User: The target is a GAF domain-containing protein.

Target sequence: MNSNLDTQEKLSVVCRLVREHVPKYDWVGFYIVSSNKELILGSYAGEPTEHTHIRFGQGICGQAAEQKKTLVVQDVKKETNYLSCSPKVQSEIVVPIFRNGEIIGELDIDSHRLAAFDESDRAFLEDICDVVSRLL

Starting nanobody sequence: EVQLVESGGGLVQPGGSLRLSCAASGFFFQFFAMSWVRQAPGKGLEWIGRINLIGTTNYNPSLQSLVTISRDNSKNTLYLQMNSLRAEDTATYYCARHIPGSYEMDYWGQGTTVTVSS

In silico complex, binder last:
């Protein structure tokens, strides 16, 4: 039973659990890659965002998709290519999700704290993405 | 309520083998890294090893050849296999849950005692 509805329900559970267990993760969401090199917002936990469609190369999410690697932004105010969804957000990590070497989505975490993401956060979130890659 | 319950301890002869279990409940076990830690009588805590969400293990180098950590997410159970046991492996063995995104441990079991003696 791996329909798109079942998958989005599972991703929603992941978003809520991650946000609940790590207080500095203020927004947790997944973006799914479309055939037009675009990221489409899927499940998330936290405040709504206007950035429901992000092109490759735009913002931190778009840059992570284009570069095919995890991007950690410890101070969003120092970024010129950043899509602001809330004035409270101070740092962001974006972790790509791969299948067979191809990017199929991203996990996006926003924090209201400066420099919220260290190597243990990155390792944990990359492990989450490895698990999620098998659900997509 | 988070619970971790170790089992499988007991008396074993030197050179023997033992498998310890840690039954987890009250949390989504699959999404937590877990560790085994031991405490010999009169000694401090000694970290044995850690297993992450995807089954990757890291071990205390001094114990690496003697132990294997595994997990069964379908049974919410963490395991510690110990081989070639020595008297110095006599200890209380604990399983512990890591805080997500951290190497800190927030919940510990009550422990199970292993005695290695002739």
């Amino acid at each position: 039973m791996n329909s798109n509805l079942d998958t989005q329900e599972k991703l929603s559970v992941v978003c809520r659990l991650v946000r609940e267990h790590v207080p500095k993760y203020d927004w947790v969401g997944f973006y799914i890659v479309s055939s037009n090199k675009e990221l489409i917002l899927g499940s998330y936990a936290g405040e709504p965002t206007e950035h429901t469609h992000i092109r490759f190369g735009q913002g931190i999410c778009g840059q992570a998709a284009e570069q095919k690697k995890t991007l950690v932004v410890q101070d969003v105010k120092k970024e010129t290519n950043y899509l602001s969804c809330s004035p409270k957000v101070q740092s962001e990590i974006v972790v790509p999700i791969f299948r067979n070497g191809e990017i199929i989505g991203e996990l996006d975490i926003d924090s209201h704290r400066l420099a919220a993401f260290d190597e243990s956060d990155r390792a944990f979130l990359e492990d989450i993405c490895d698990v999620v890659s098998r659900l997509l | 309520e988070v619970q971790l319950v170790e089992s499988g301890g007991g008396l074993v002869q030197p050179g023997g083998s033992l498998r310890l279990s840690c039954a987890a409940s009250g949390f989504f076990f699959q999404f937590f890294a877990m560790s085994w830690v031991r405490q010999a009588p009169g000694k401090g805590l000694e970290w044995i090893g850690r297993i992450n969400l995807i089954g990757t293990t890291n071990y205390n180098p001094s114990l690496q050849s003697l132990v294997t950590i595994s997990r069964d997410n379908s049974k919410n159970t963490l395991y510690l296999q110990m081989n070639s046991l020595r008297a110095e492996d006599t200890a209380t063995y604990y399983c512990a849950r890591h805080i997500p995104g951290s190497y800190e441990m927030d919940y510990w079991g009550q422990g199970t005692t292993v005695t290695v003696s002739s």

All structures and binding outcomes here are computed, not measured.

Would you classify the binder mutation P to E at position 100 as affinity-enhancing, affinity-reducing or neutral?

Model: Affinity-reducing, by prediction. It replaces a rigid CDR3 proline with a flexible, charged side chain. Neither version can be placed reliably on the target, so no contacts explain the drop. The starting design remains the parent.

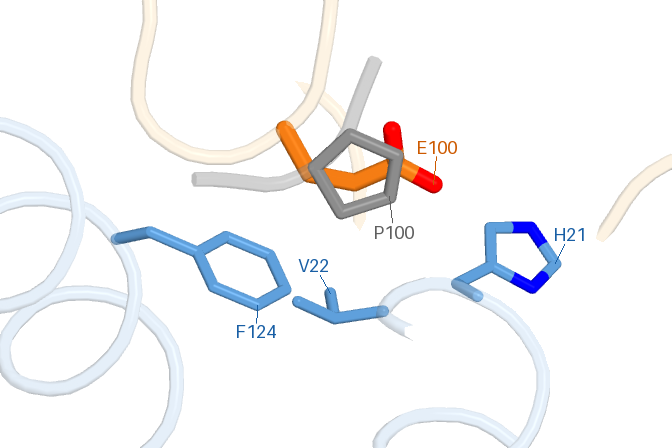
P to E at binder position 100, with the old side chain gray, the new one orange, and target H21, V22 and F124 blue. The close-ups each come from a single predicted structure, whose polar contacts are dashed; a bond that most other predictions lack is treated as absent in the text.

User: Does G to A at position 101 strengthen or weaken the complex?

Model: It strengthens the predicted complex greatly. The binder now has a well-defined placement, with A101 in CDR3 resting against target D121 and F124 and making a backbone hydrogen bond to S120. The added methyl may fill a small space while restraining the loop. This mutant becomes the parent.

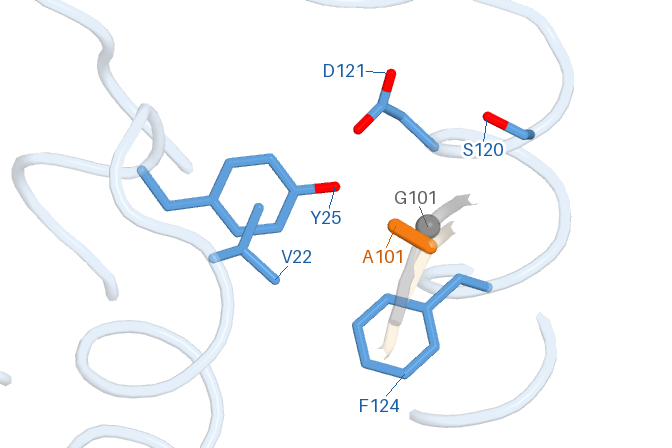
G to A at position 101, with target V22, Y25, S120, D121 and F124.

User: What happens to binding with F to I at position 31?

Model: Predicted binding deteriorates. F31 in CDR1 lies against target V14, I128 and V131, a nonpolar helical surface. I31 keeps I128 and picks up L17 but loses the valines, suggesting that it spans this patch less well than the ring.

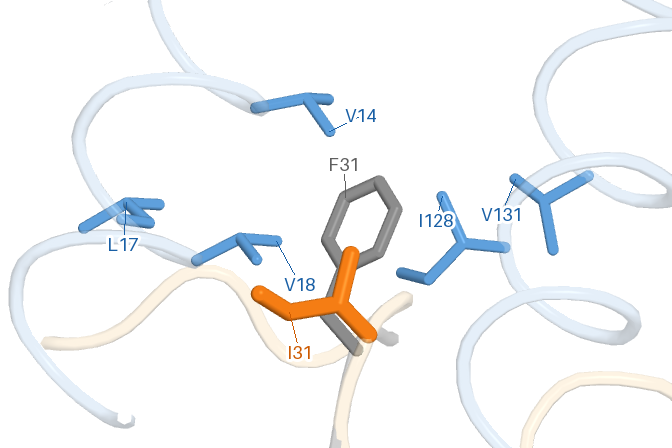
F to I at position 31, with target V14, L17, V18, I128 and V131.

User: Can I order F to S at position 28 without worrying about losing binding?

Model: Yes, binding is expected to hold steady. F28 in CDR1 leans on target L17, which S28 only grazes, so that contact seems to contribute little. With no gain, the parent keeps F28.

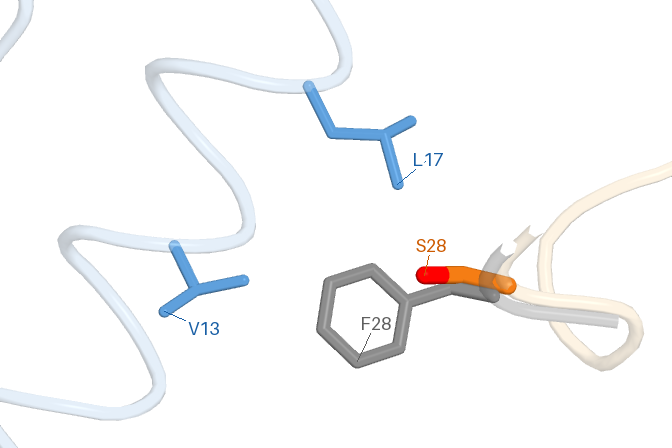
F to S at position 28, with target V13 and L17.

User: How would you classify F to W at position 31 with L to F at position 53?

Model: As strongly affinity-reducing in the prediction. The parent's F31 meets target V14, I128 and V131, while its L53 in CDR2 meets F124, D127 and I128. The mutant has no dependable placement. The larger rings may crowd these helices, though neither mutation can be blamed individually.

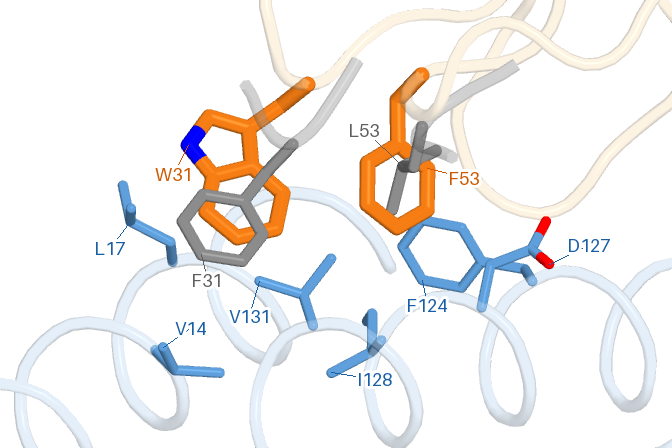
F to W at position 31 and L to F at position 53, with target V14, F124, D127, I128 and V131.

User: Does Q to V at position 30 strengthen or weaken the complex?

Model: It weakens the modelled complex. Q30 in CDR1 only brushes target V131, and V30 makes no lasting contact. Binder I54 also loses its packing against target D127, so the branched valine may act indirectly, by changing how the loops sit.

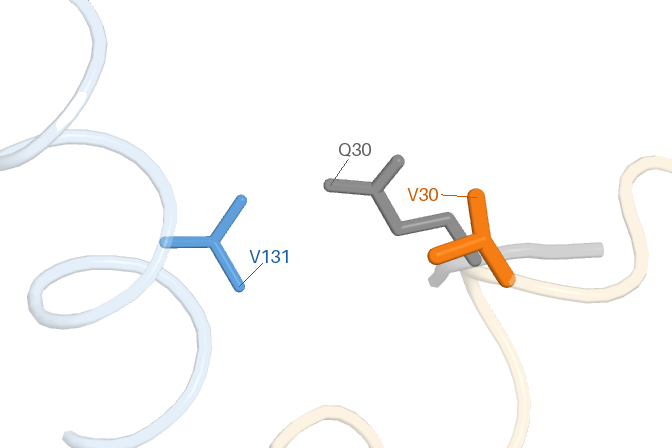
Q to V at position 30, with target V131.

User: What happens when the binder carries F to L at position 31 and I to L at position 54?

Model: Computed binding deteriorates sharply. In the parent, F31 covers target V14, I128 and V131, and I54 in CDR2 lies against D127 and D130. The mutant cannot be placed with confidence. Both mutations preserve nonpolar character, so shape probably matters at one or both positions.

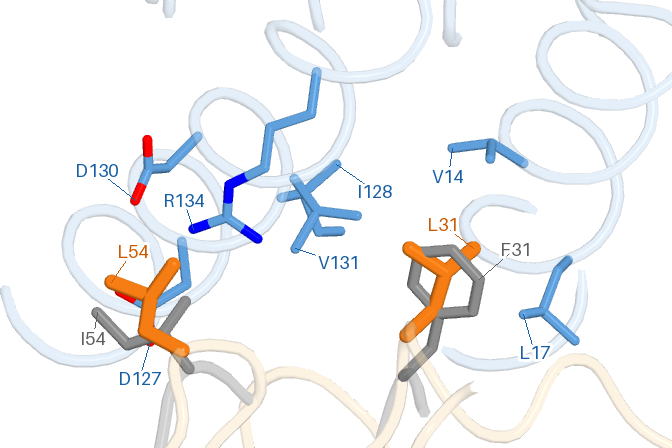
F to L at position 31 and I to L at position 54, with target V14, D127, I128, D130 and V131.

User: Can I order F to Y at position 32 with I to R at position 54 without losing binding?

Model: No, predicted binding drops steeply. The parent's F32 in CDR1 rests on target H21, and its I54 on D127 and D130. Arginine might seem a natural partner for those aspartates, yet the mutant has no clear placement. Its length and charge, the tyrosine's hydroxyl, or both could be responsible.

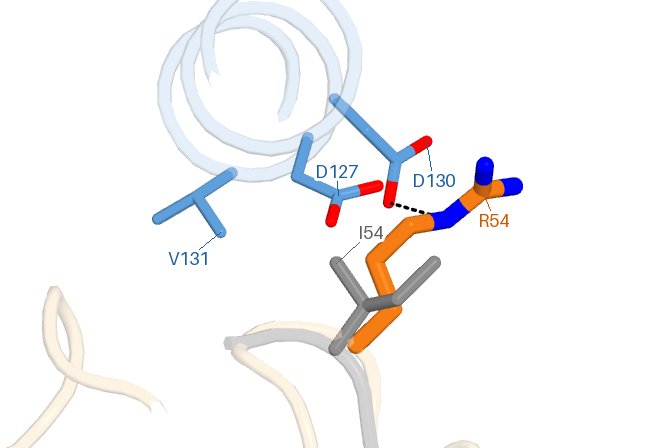
I to R at position 54, with target D127, D130 and V131.

User: How would you classify Q to T at position 30 with P to N at position 100?

Model: As strongly affinity-reducing, by prediction. Binder Q30 just reaches target V131, whereas P100 sits against H21 and F124. The mutant's placement is uncertain. Losing proline may cost both ring packing and loop rigidity, but threonine, branched like the earlier valine, could contribute too.

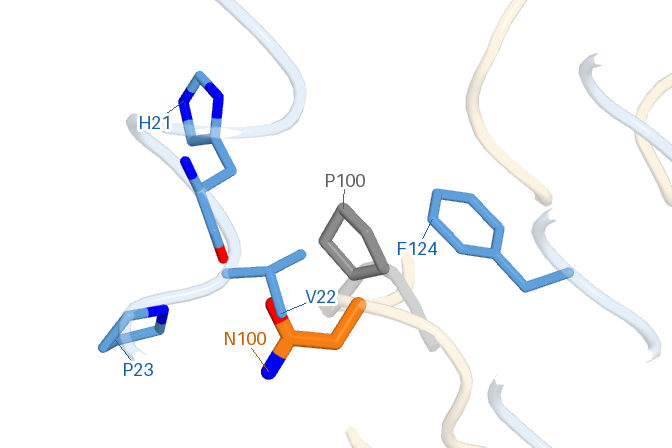
P to N at position 100, with target H21, V22, P23 and F124.

User: Do Q to E at position 30 and A to G at position 101 strengthen or weaken the complex?

Model: They are predicted to weaken it. E30 gains a salt bridge to target K10 and presses on V131, but G101 loses alanine's contacts with S120 and D121 and only skims F124. The binder shifts: its F32 moves from target H21 to L17, its L53 gains V131, its F28 loses L17 and its F31 loses I128. The new charge pair apparently cannot offset the losses.

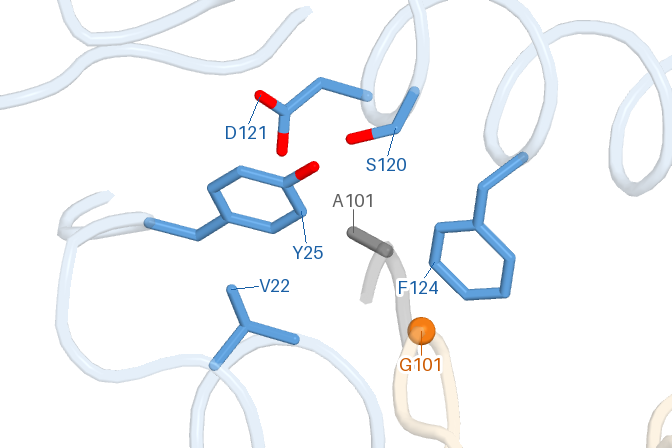
A to G at position 101, with target V22, Y25, S120, D121 and F124.

User: What happens to binding with R to K at position 97?

Model: Predicted binding deteriorates, although the positive charge is preserved. Neither residue, at the base of CDR3, keeps contact with the target, so the contacts don't explain this. Arginine may help support the loop.

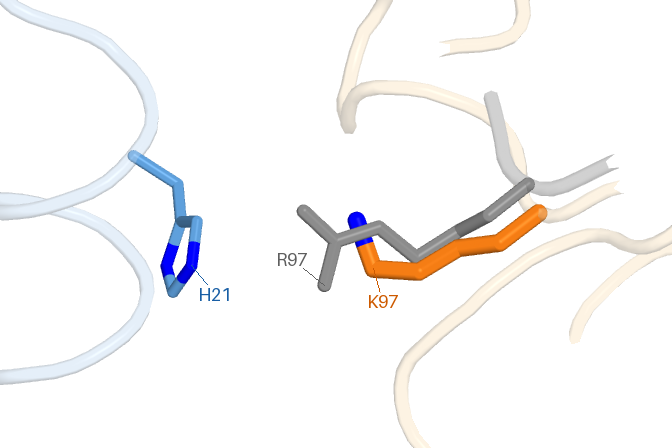
R to K at position 97, with target H21.

User: Can I order N to L at position 52 with R to Y at position 97 and keep binding?

Model: No, binding is expected to drop sharply. N52 in CDR2 hydrogen-bonds to target D127, which leucine's side chain cannot do, and the mutant has no reliable placement. However, binder R97 is sensitive to replacement even without a steady target contact, so the hydrogen bond need not be the cause.

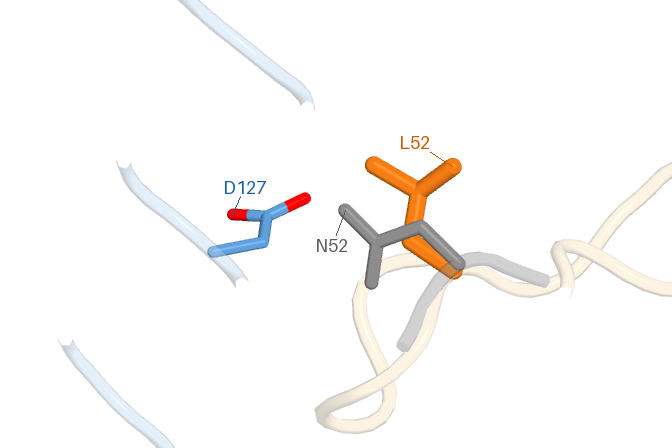
N to L at position 52, overlaid on the parent's pose, with target D127.

User: How would you classify N to I at position 52 with A to E at position 101?

Model: As strongly affinity-reducing in the model, with no clear placement. Isoleucine cannot reproduce N52's hydrogen bond to target D127. Glutamate brings bulk and negative charge to where A101 fits against target S120, D121 and F124. Crowding or repulsion from D121 is plausible, though this pair cannot establish either.

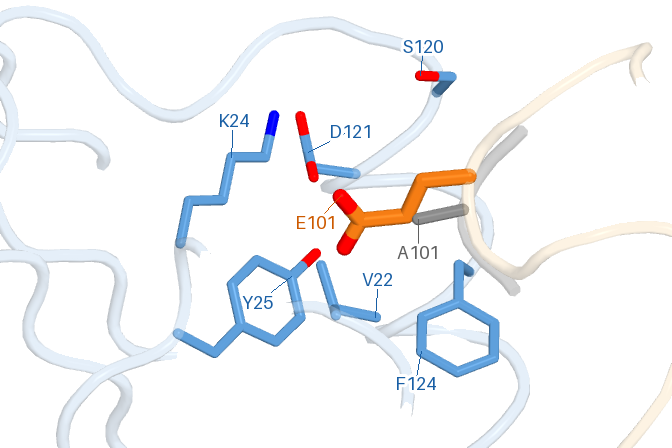
A to E at position 101, overlaid on the parent's pose, with target V22, K24, Y25, S120, D121 and F124.

User: Do F to Y at position 28 and N to S at position 52 strengthen or weaken the complex?

Model: They strengthen the predicted complex. Y28 keeps the contact with target L17 and extends to V13. S52 gives up the hydrogen bond to target D127 and only grazes it, so that bond appears dispensable. Broader packing or a smaller residue at 52 could account for the gain. Both mutations enter the parent.

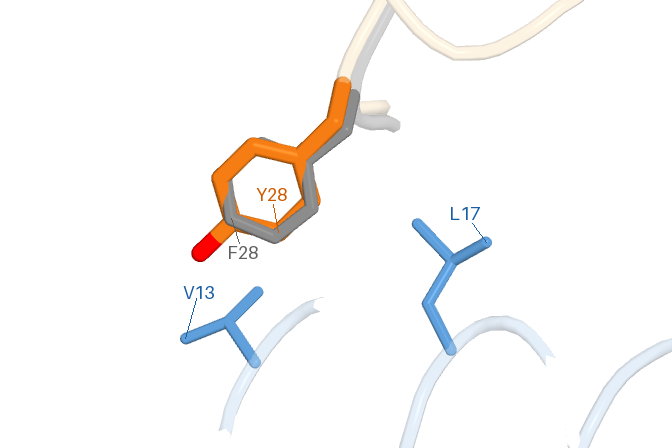
F to Y at position 28, with target V13 and L17.

User: What happens with N to K at position 58 and Y to G at position 103?

Model: Predicted binding stays about level. Position 58 in CDR2 has no lasting target contact either way. Y103 in CDR3 only brushes target S120, so glycine's loss of that touch seems to cost little. Neither mutation is carried forward.

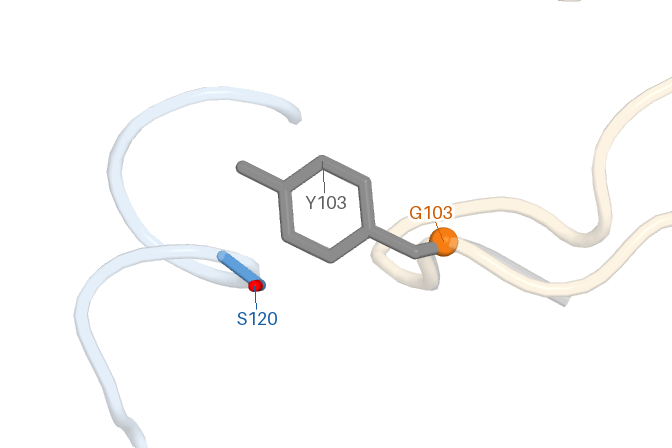
Y to G at position 103, with target S120.

User: Can I order Y to L at position 28 with Q to G at position 30 without losing binding?

Model: Yes, binding is expected to improve. Y28 lies on target V13 and L17, whereas L28 only skims L17, and neither Q30 nor G30 holds a contact here. Elsewhere, binder F31 gains target V18, H21 and F124 while leaving V14, and binder L53 loses I128. Together the mutations may let CDR1 seat F31 more snugly. This mutant becomes the parent.

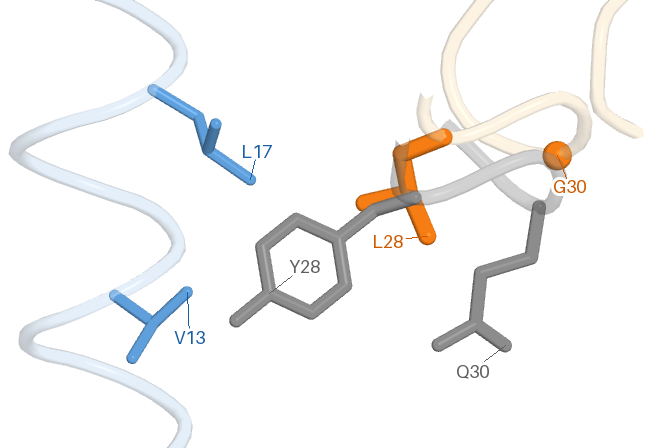
Y to L at position 28 and Q to G at position 30, with target V13 and L17.

User: How would you classify A to W at position 101?

Model: As strongly affinity-reducing, by prediction. A101 nestles among target V22, D121 and F124, with its backbone hydrogen-bonded to S120. With tryptophan, no dependable placement emerges, probably because the space suits a methyl but not a bulky ring system.

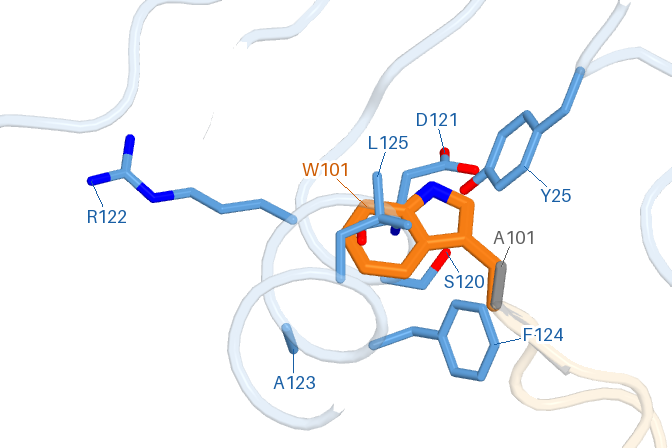
A to W at position 101, overlaid on the parent's pose, with target Y25, S120, D121 and F124.

User: Does Y to D at position 103 strengthen or weaken the complex?

Model: It weakens the modelled complex greatly. In this parent Y103 rests on target S120. D103 loses that contact, and binder A101 loses its backbone hydrogen bond to S120. Since glycine is tolerated in an earlier double mutant, the trouble may be the negative charge, perhaps repelled by target D121, more than the missing ring.

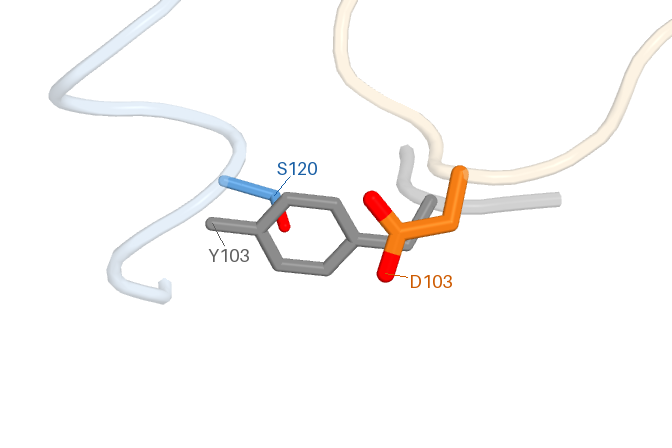
Y to D at position 103, with target S120.

User: Which design comes out best, and what does this target want from a binder?

Model: The current parent, whose predicted binding is far better than the starting design's. It carries F to L at position 28, Q to G at position 30, N to S at position 52 and G to A at position 101.

Its sequence: EVQLVESGGGLVQPGGSLRLSCAASGFLFGFFAMSWVRQAPGKGLEWIGRISLIGTTNYNPSLQSLVTISRDNSKNTLYLQMNSLRAEDTATYYCARHIPASYEMDYWGQGTTVTVSS

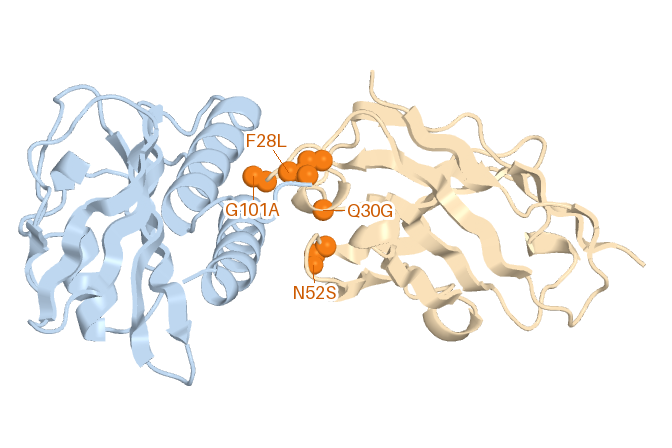
The final complex, with the target pale blue, the binder pale orange and side chains that differ from the start as orange spheres.

The predictions favor a closely fitted, mostly nonpolar surface against the target's helices. In CDR3, they favor alanine at 101, tucked against target V22, D121 and F124 with its backbone bonded to S120. Alongside it, binder P100 meets target H21 and F124, and binder Y103 rests on S120.

In CDR1, they favor phenylalanine at 31, covering target L17, V18, H21, F124 and I128, with binder F32 against H21. Leucine at 28 and glycine at 30 help as a pair despite little direct contact. In CDR2, aliphatic side chains carry the contact, L53 on target F124 and D127 and I54 on D127 and D130, while serine suffices at 52.

The predictions disfavor glycine or tryptophan at 101, acidic residues at 100 or 103, isoleucine at 31, valine at 30 and lysine at 97. Glutamate at 101 and the other replacements at 31, 32, 53 and 54 also fare poorly, though that evidence comes only from paired mutations.